Side-chain changes in a nanobody against a lipocalin-like protein

The target was a lipocalin-like domain-containing protein from Actinomycetota.

Target sequence: MAIPPELLLGRWLHAHEEDTQDEMVFRPAAGKFPPARGRRGLDLKPDGSYAELRPGRDDRPEERAGRWTVEADDWLVVETESGASRRAMRIVAADGDAIVVRKPERE

Starting nanobody, the binder, numbered sequentially along its chain: QVQLQESGGGLVQPGGSLRLSCAASGDVSNIYKAGWYRQSPGKQRELVATINSDGLTIHVYSVKGRFTISRENAKNAWYLQMNSLKPEDTGVYYCHARTRSRAESWGQGTQVTVSS

The two are predicted to dock like this:
Amino acid sequence: MAIPPELLLGRWLHAHEEDTQDEMVFRPAAGKFPPARGRRGLDLKPDGSYAELRPGRDDRPEERAGRWTVEADDWLVVETESGASRRAMRIVAADGDAIVVRKPERE
Amino acid sequence: QVQLQESGGGLVQPGGSLRLSCAASGDVSNIYKAGWYRQSPGKQRELVATINSDGLTIHVYSVKGRFTISRENAKNAWYLQMNSLKPEDTGVYYCHARTRSRAESWGQGTQVTVSS
Repeated sequence: MAIPPELLLGRWLHAHEEDTQDEMVFRPAAGKFPPARGRRGLDLKPDGSYAELRPGRDDRPEERAGRWTVEADDWLVVETESGASRRAMRIVAADGDAIVVRKPERE
Repeated sequence: QVQLQESGGGLVQPGGSLRLSCAASGDVSNIYKAGWYRQSPGKQRELVATINSDGLTIHVYSVKGRFTISRENAKNAWYLQMNSLKPEDTGVYYCHARTRSRAESWGQGTQVTVSS
């Protein structure tokens, strides 16, 4: 079943407290999170541009630009603008309140 | 340790409803996220729905609008109300808990079969 792309749009922060062995959970950046600083995140824009959100050294988030697409109905593919990495993450769930992806490798 | 036990599975016709229950015991105060997963024969176990300690829910797209997870903290239990069941919902349903310390526990599974 194809996930509507509009459910992926926006700014998402990693809600690592909700992760499982095999899954990562992201929640809207505007929402409330348990106390933590420097969360990683994803900013997925309608034009296919992407920003990876990372903790900065001075408490300011850093962004790495790139592109995103959905392949094969349920694979979120991101590529940094530098071309240094291309990652594919299987979308397990997206419901407007969360994005869940399968971890790229077991931890 | 958290111990989990499912109940409420069974055989139902397409369009029917079932309510699964998960009872938790042991170190239940440490549970941060509760959920349901399912596994069809020959497939990997997949997420169905979760609810965290703040009451925030996640439902996979294929069950959104048909399934509802809920949690009853006073009983250390959570539930999956499954409506408008389809044959593709057939599988073994497992309840799942994740603690704040990242430990995970699984139930033994309850069979749900949707067939004419």

All structures and effects described here were computed, and none was measured in an experiment.

The first design changed the binder's R102→Y in CDR3, and the modelled interaction got much weaker. R102 had made no steady contact with the target, yet with tyrosine there the nanobody could not be placed reliably. Losing a positive charge near an acidic stretch of the target may have mattered.

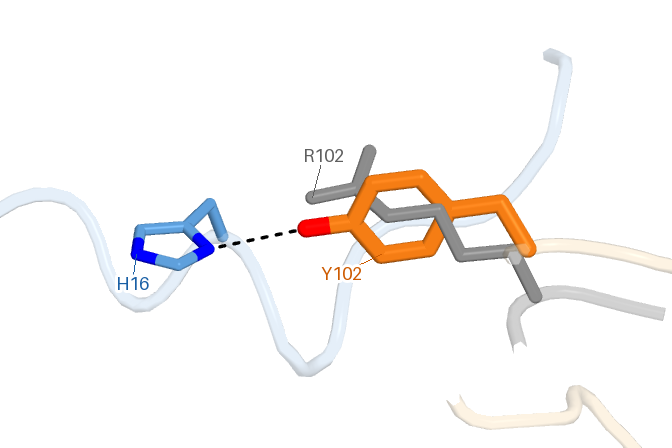
R102→Y near target H16, with the old side chain gray, the new one orange and target residues blue. These views use one predicted model apiece and draw its polar contacts as dashes; the text follows the consensus of the predictions, so the two can differ.

L56→Y, in CDR2, also left the modelled interaction far weaker than at the start. Leucine had rested against the target's R27, whereas the tyrosine variant had no dependable binding geometry. A rigid ring may fit poorly against that arginine.

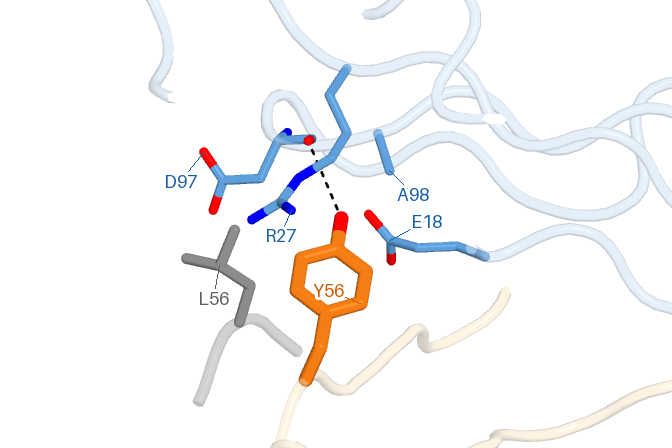
L56→Y with target E18, R27, D97 and A98.

Pairing I58→V in CDR2 with R98→Y in CDR3 greatly weakened the modelled interaction. I58 had lain against target R27, A98 and V100, and R98 had hydrogen-bonded to the backbone of target E17 and D19. The complex became too uncertain to read, and neither change could be blamed alone.

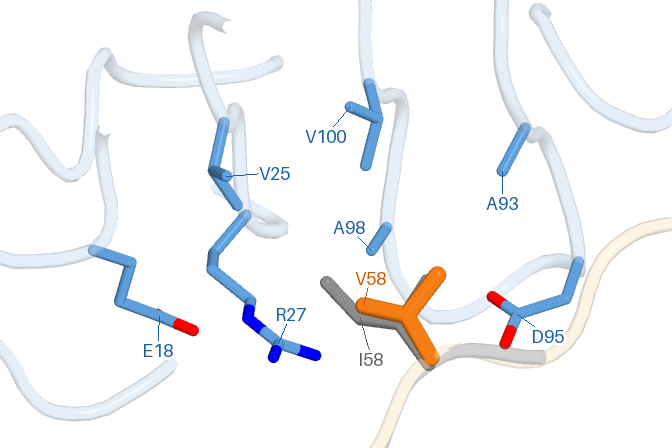
I58→V among target residues including V25, R27, A98 and V100.

With A34→V in CDR1, the modelled interaction fell off sharply. A34 had no regular partner on the target, so the contacts did not explain why the variant lacked a convincing placement. The larger side chain may have disturbed the nanobody's own packing.

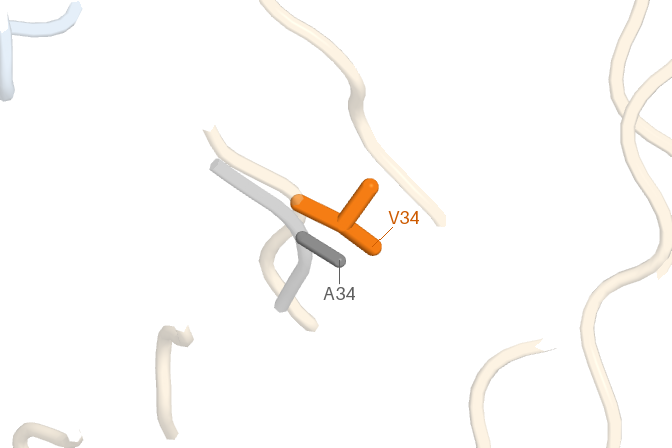
A34→V, with no target residue close enough to draw.

L56→T made the modelled interaction much weaker, and no trustworthy arrangement emerged. Threonine is shorter and more polar than leucine, and probably could not reproduce its contact with the nonpolar stem of target R27.

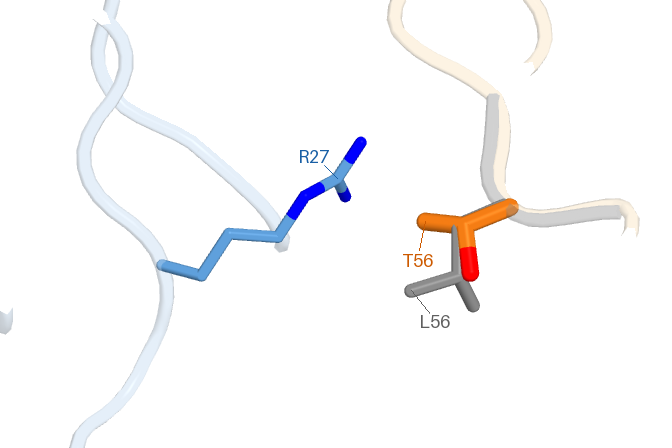
L56→T beside target R27, with the variant laid onto the earlier design's pose.

The next design carried Y32→R in CDR1, and its modelled interaction was far weaker. The tyrosine had leaned on target E17. Arginine might seem a natural partner for glutamate, but this variant found no well-defined position, suggesting that the ring offered something a charge could not replace.

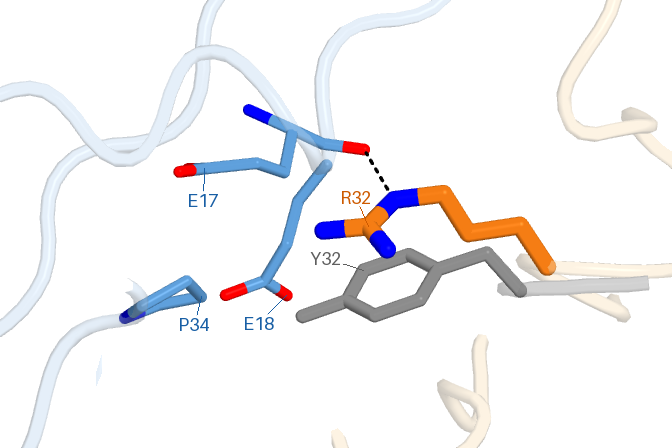
Y32→R with target E17, E18 and P34.

R102→L weakened the modelled interaction severely. As with tyrosine, an uncharged residue replaced an arginine that had no lasting target contact, and the docking became uncertain. Charge was again a plausible explanation.

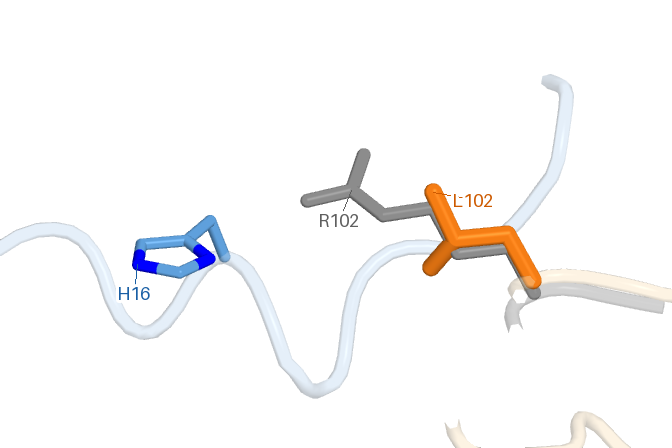
R102→L near target H16.

N52→T in CDR2, together with R102→K, made the modelled interaction stronger. T52 sat against target E18 as the asparagine had, and K102 kept the positive charge, still without a steady contact. Nearby, the binder's T57 gained a backbone hydrogen bond to target R27, and its I58 reached target V25, so CDR2 may have settled more closely. The two changes could not be credited separately, and both were carried forward in the new running best.

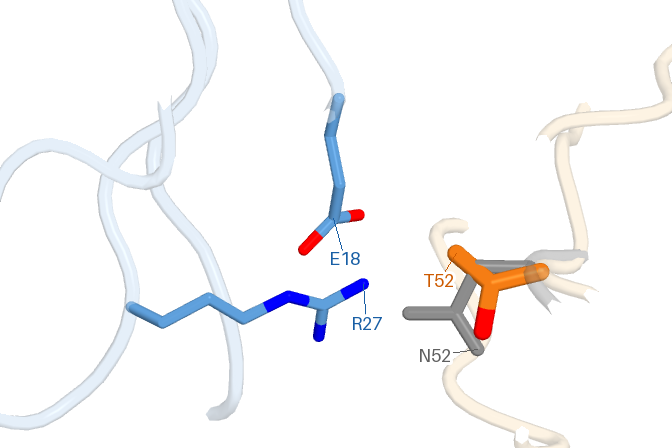
N52→T with target E18 and R27.

On that background, L56→H gave a weaker modelled interaction. Where leucine had pressed against target R27, histidine only grazed R27 and E18. Taken with tyrosine and threonine, this suggested that the site preferred a flexible, nonpolar side chain of leucine's size.

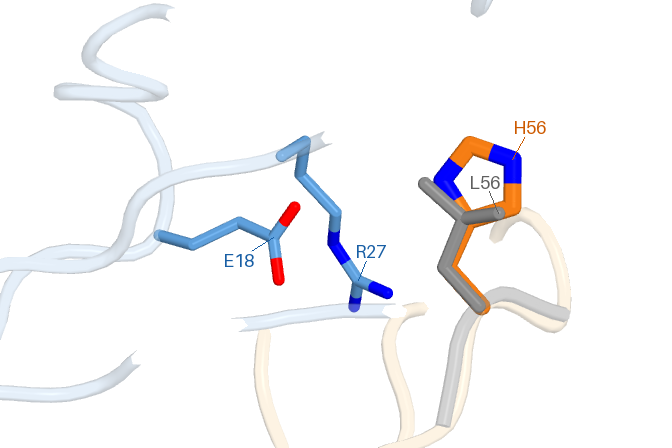
L56→H with target E18 and R27.

The modelled interaction strengthened with T99→L in CDR3, and this design became the running best. Neither residue touched the target consistently, and the neighbouring binder residue R98 even lost its packing against target D19. The contacts did not explain the gain, which may have come through the shape of the loop.

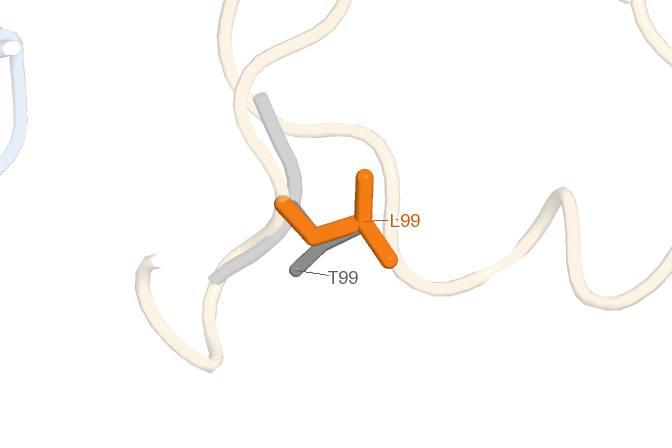
T99→L, with no target residue near enough to be shown.

Y32→H left the modelled interaction much weaker than in the running best. Histidine traded the tyrosine's packing on target E17 for a hydrogen bond to that residue's backbone, and the binder's S62 picked up a contact with target M1. As with arginine, the broad tyrosine ring seemed to be worth more than a new polar group.

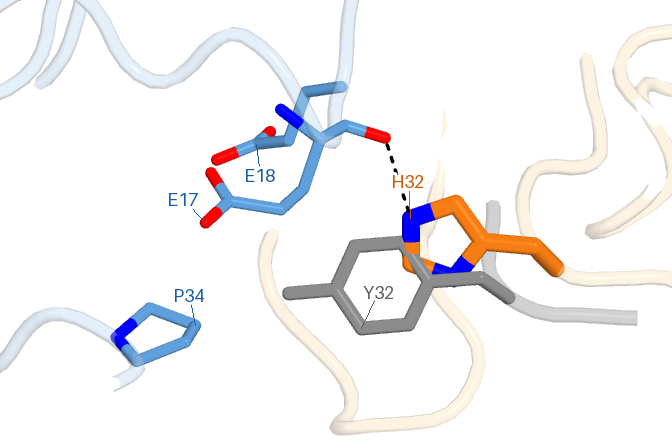
Y32→H with target E17, E18 and P34.

Combining T52→K and I58→A in CDR2 produced a far weaker modelled interaction. K52 stayed against target E18 and added a salt bridge to it. A58, however, merely brushed target R27, D95 and A98, where isoleucine had fitted against R27, A98 and V100. The binder's K33, L47 and V60 lost packing against target E18, V92 and A93, respectively, although its Y32 gained E18 and its S62 gained M1. Lost nonpolar contact probably outweighed the salt bridge, but neither change was tested alone.

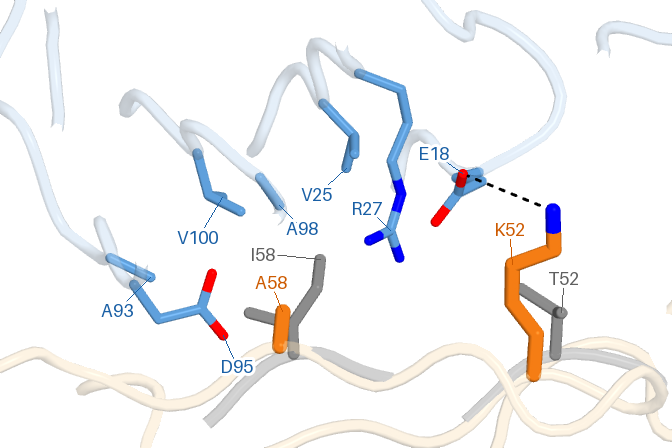
I58→A and T52→K among target residues including E18, R27, A98 and V100.

R98→L made the modelled interaction stronger. In the running best, the arginine had hydrogen-bonded to the backbone of target H16, E17 and D19 and lain against E17. Leucine gave that up and nestled against target E18, which the binder's Y32 now also reached. Meanwhile the binder's K102 formed hydrogen bonds to the backbone of H16 and D19. The lysine appeared to take over the arginine's polar role while leucine added nonpolar contact. L98 was kept in the new running best.

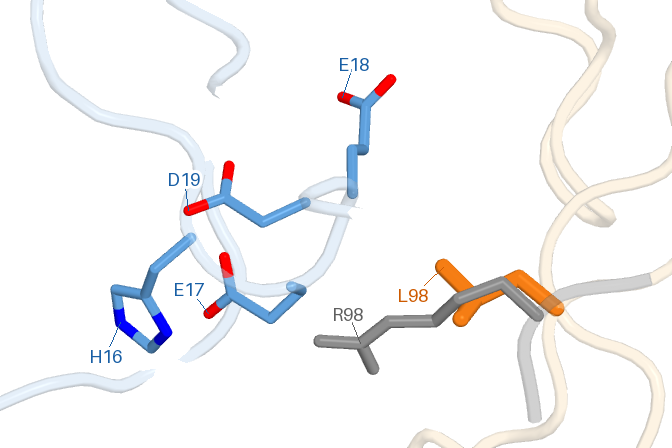
R98→L with target H16, E17, E18 and D19.

A design with Y32→V in CDR1 and E104→Y in CDR3 showed a much weaker modelled interaction. Y32 had covered target E17 and E18, while E104 had rested on target T20 and hydrogen-bonded to the backbone of Q21. With both replaced, no reliable complex was predicted, and either change could have been responsible.

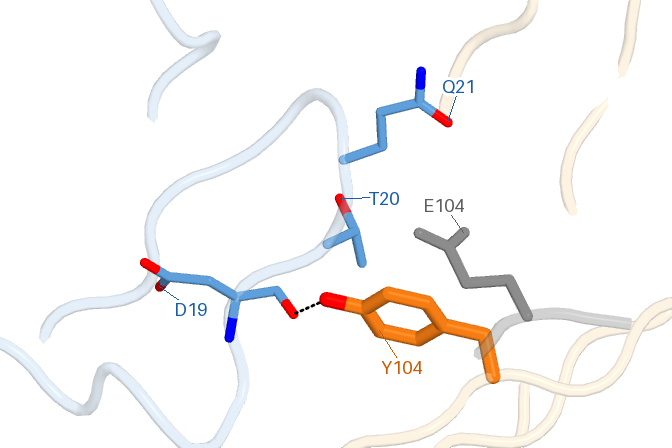
E104→Y with target D19, T20 and Q21.

After L98→N, the modelled interaction was far weaker. Asparagine hydrogen-bonded to the backbone of target D19, but leucine's contact with E18 disappeared, as did the bond from the binder's K102 to D19. The small polar residue seemed to displace an existing bond while giving up useful packing.

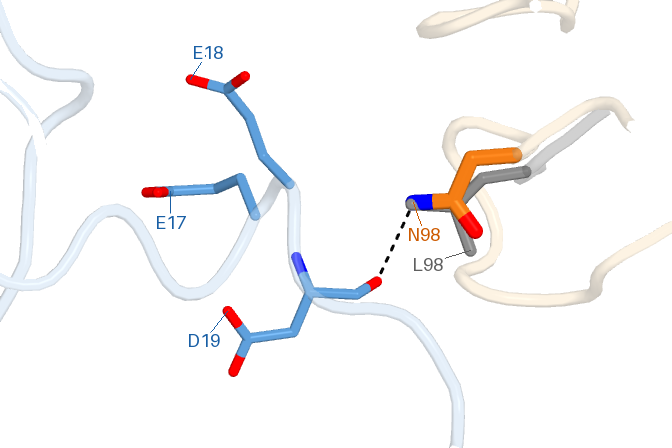
L98→N with target E17, E18 and D19.

L98→V weakened the modelled interaction too, though less drastically. Valine only skimmed target D19 and T20 instead of resting on E18, and the binder's K102 again lost its bond to D19. Being nonpolar was apparently not enough without leucine's reach.

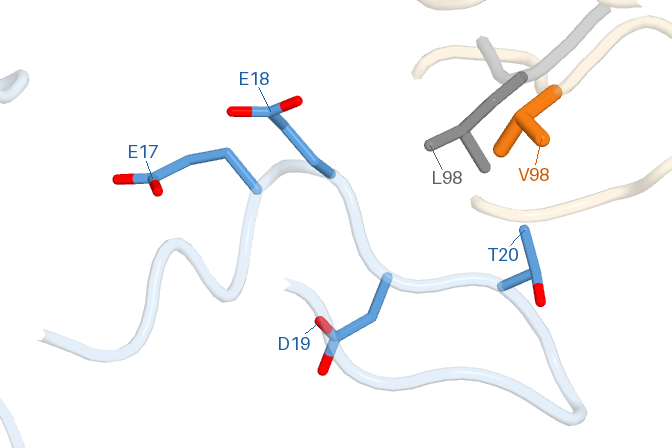
L98→V with target E17, E18, D19 and T20.

K33→Y in CDR1 and T57→R in CDR2 together made the modelled interaction much weaker. K33 had lain along target E18 and hydrogen-bonded to its backbone, and T57 had made a backbone hydrogen bond with target R27. The variant could not be positioned with any certainty. Removing a positive charge beside E18 or adding one near R27 could each have hurt.

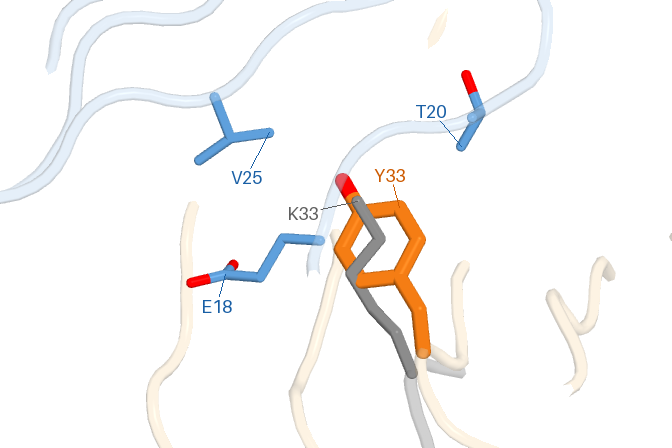
K33→Y with target E18, T20 and V25, the variant laid onto the earlier design's pose.

With E104→T alone, the modelled interaction dropped steeply. Glutamate had touched target T20 and hydrogen-bonded to the backbone of Q21, whereas threonine kept no steady contact. It was probably too short to bridge the gap, and it lacked the carboxylate.

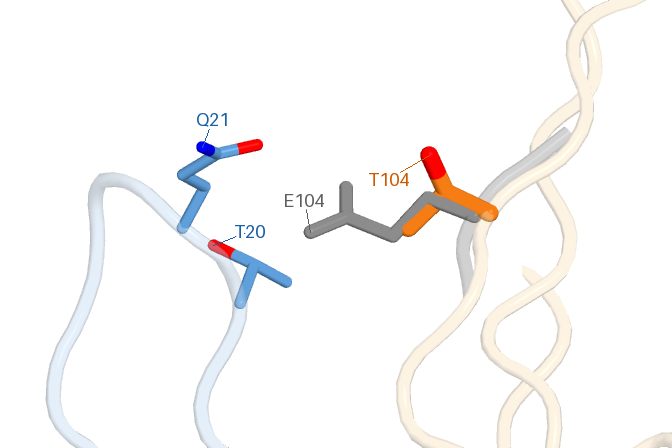
E104→T with target T20 and Q21.

The best design overall carried N52→T, R98→L, T99→L and R102→K. Its modelled interaction was far stronger than the starting nanobody's, and its interface was predicted with confidence.

Final sequence: QVQLQESGGGLVQPGGSLRLSCAASGDVSNIYKAGWYRQSPGKQRELVATITSDGLTIHVYSVKGRFTISRENAKNAWYLQMNSLKPEDTGVYYCHALLRSKAESWGQGTQVTVSS

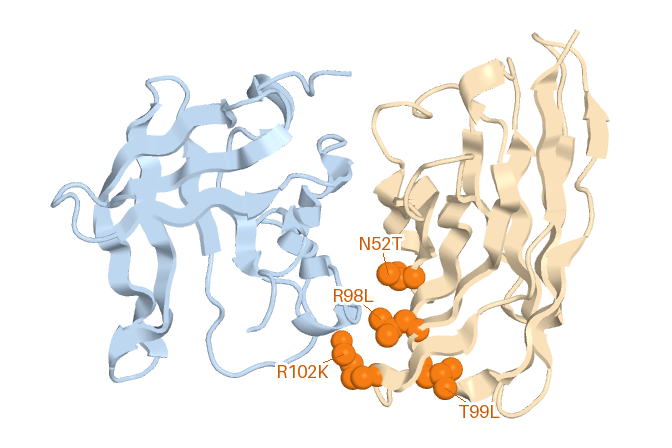
The whole final complex, with the target pale blue, the binder pale orange and side chains that differ from the start as orange spheres.

The predictions favored a binder that gripped the target's H16 to Q21 stretch through packing and hydrogen bonds to its backbone. On the binder, that meant tyrosine at 32 against E17 and E18, with K33, T52 and leucine at 98 gathered around E18. It also meant a positive residue at 102, where lysine reached H16 and D19, and glutamate at 104 for T20 and Q21. Leucine at 99 and alanine at 34 were preferred without steady contact.

Around target R27, A98 and V100, the predictions favored the aliphatic binder residues L56 and I58, though I58 was only replaced in paired changes. Backbone hydrogen bonds from the binder's T57 and H59 to target R27 and D95 flanked that patch. In the framework, Y37 met target E23, L47 met V92, and Y61 met M1, P4 and L7, but none of these was varied.

The changes to avoid, by these predictions, were rings or short polar residues at binder position 56, an uncharged residue at 102, replacement of Y32, enlargement of A34, and shorter substitutes for L98 or E104. Designs that gained a hydrogen bond or salt bridge while losing close packing had weaker modelled interactions, even on this acidic surface.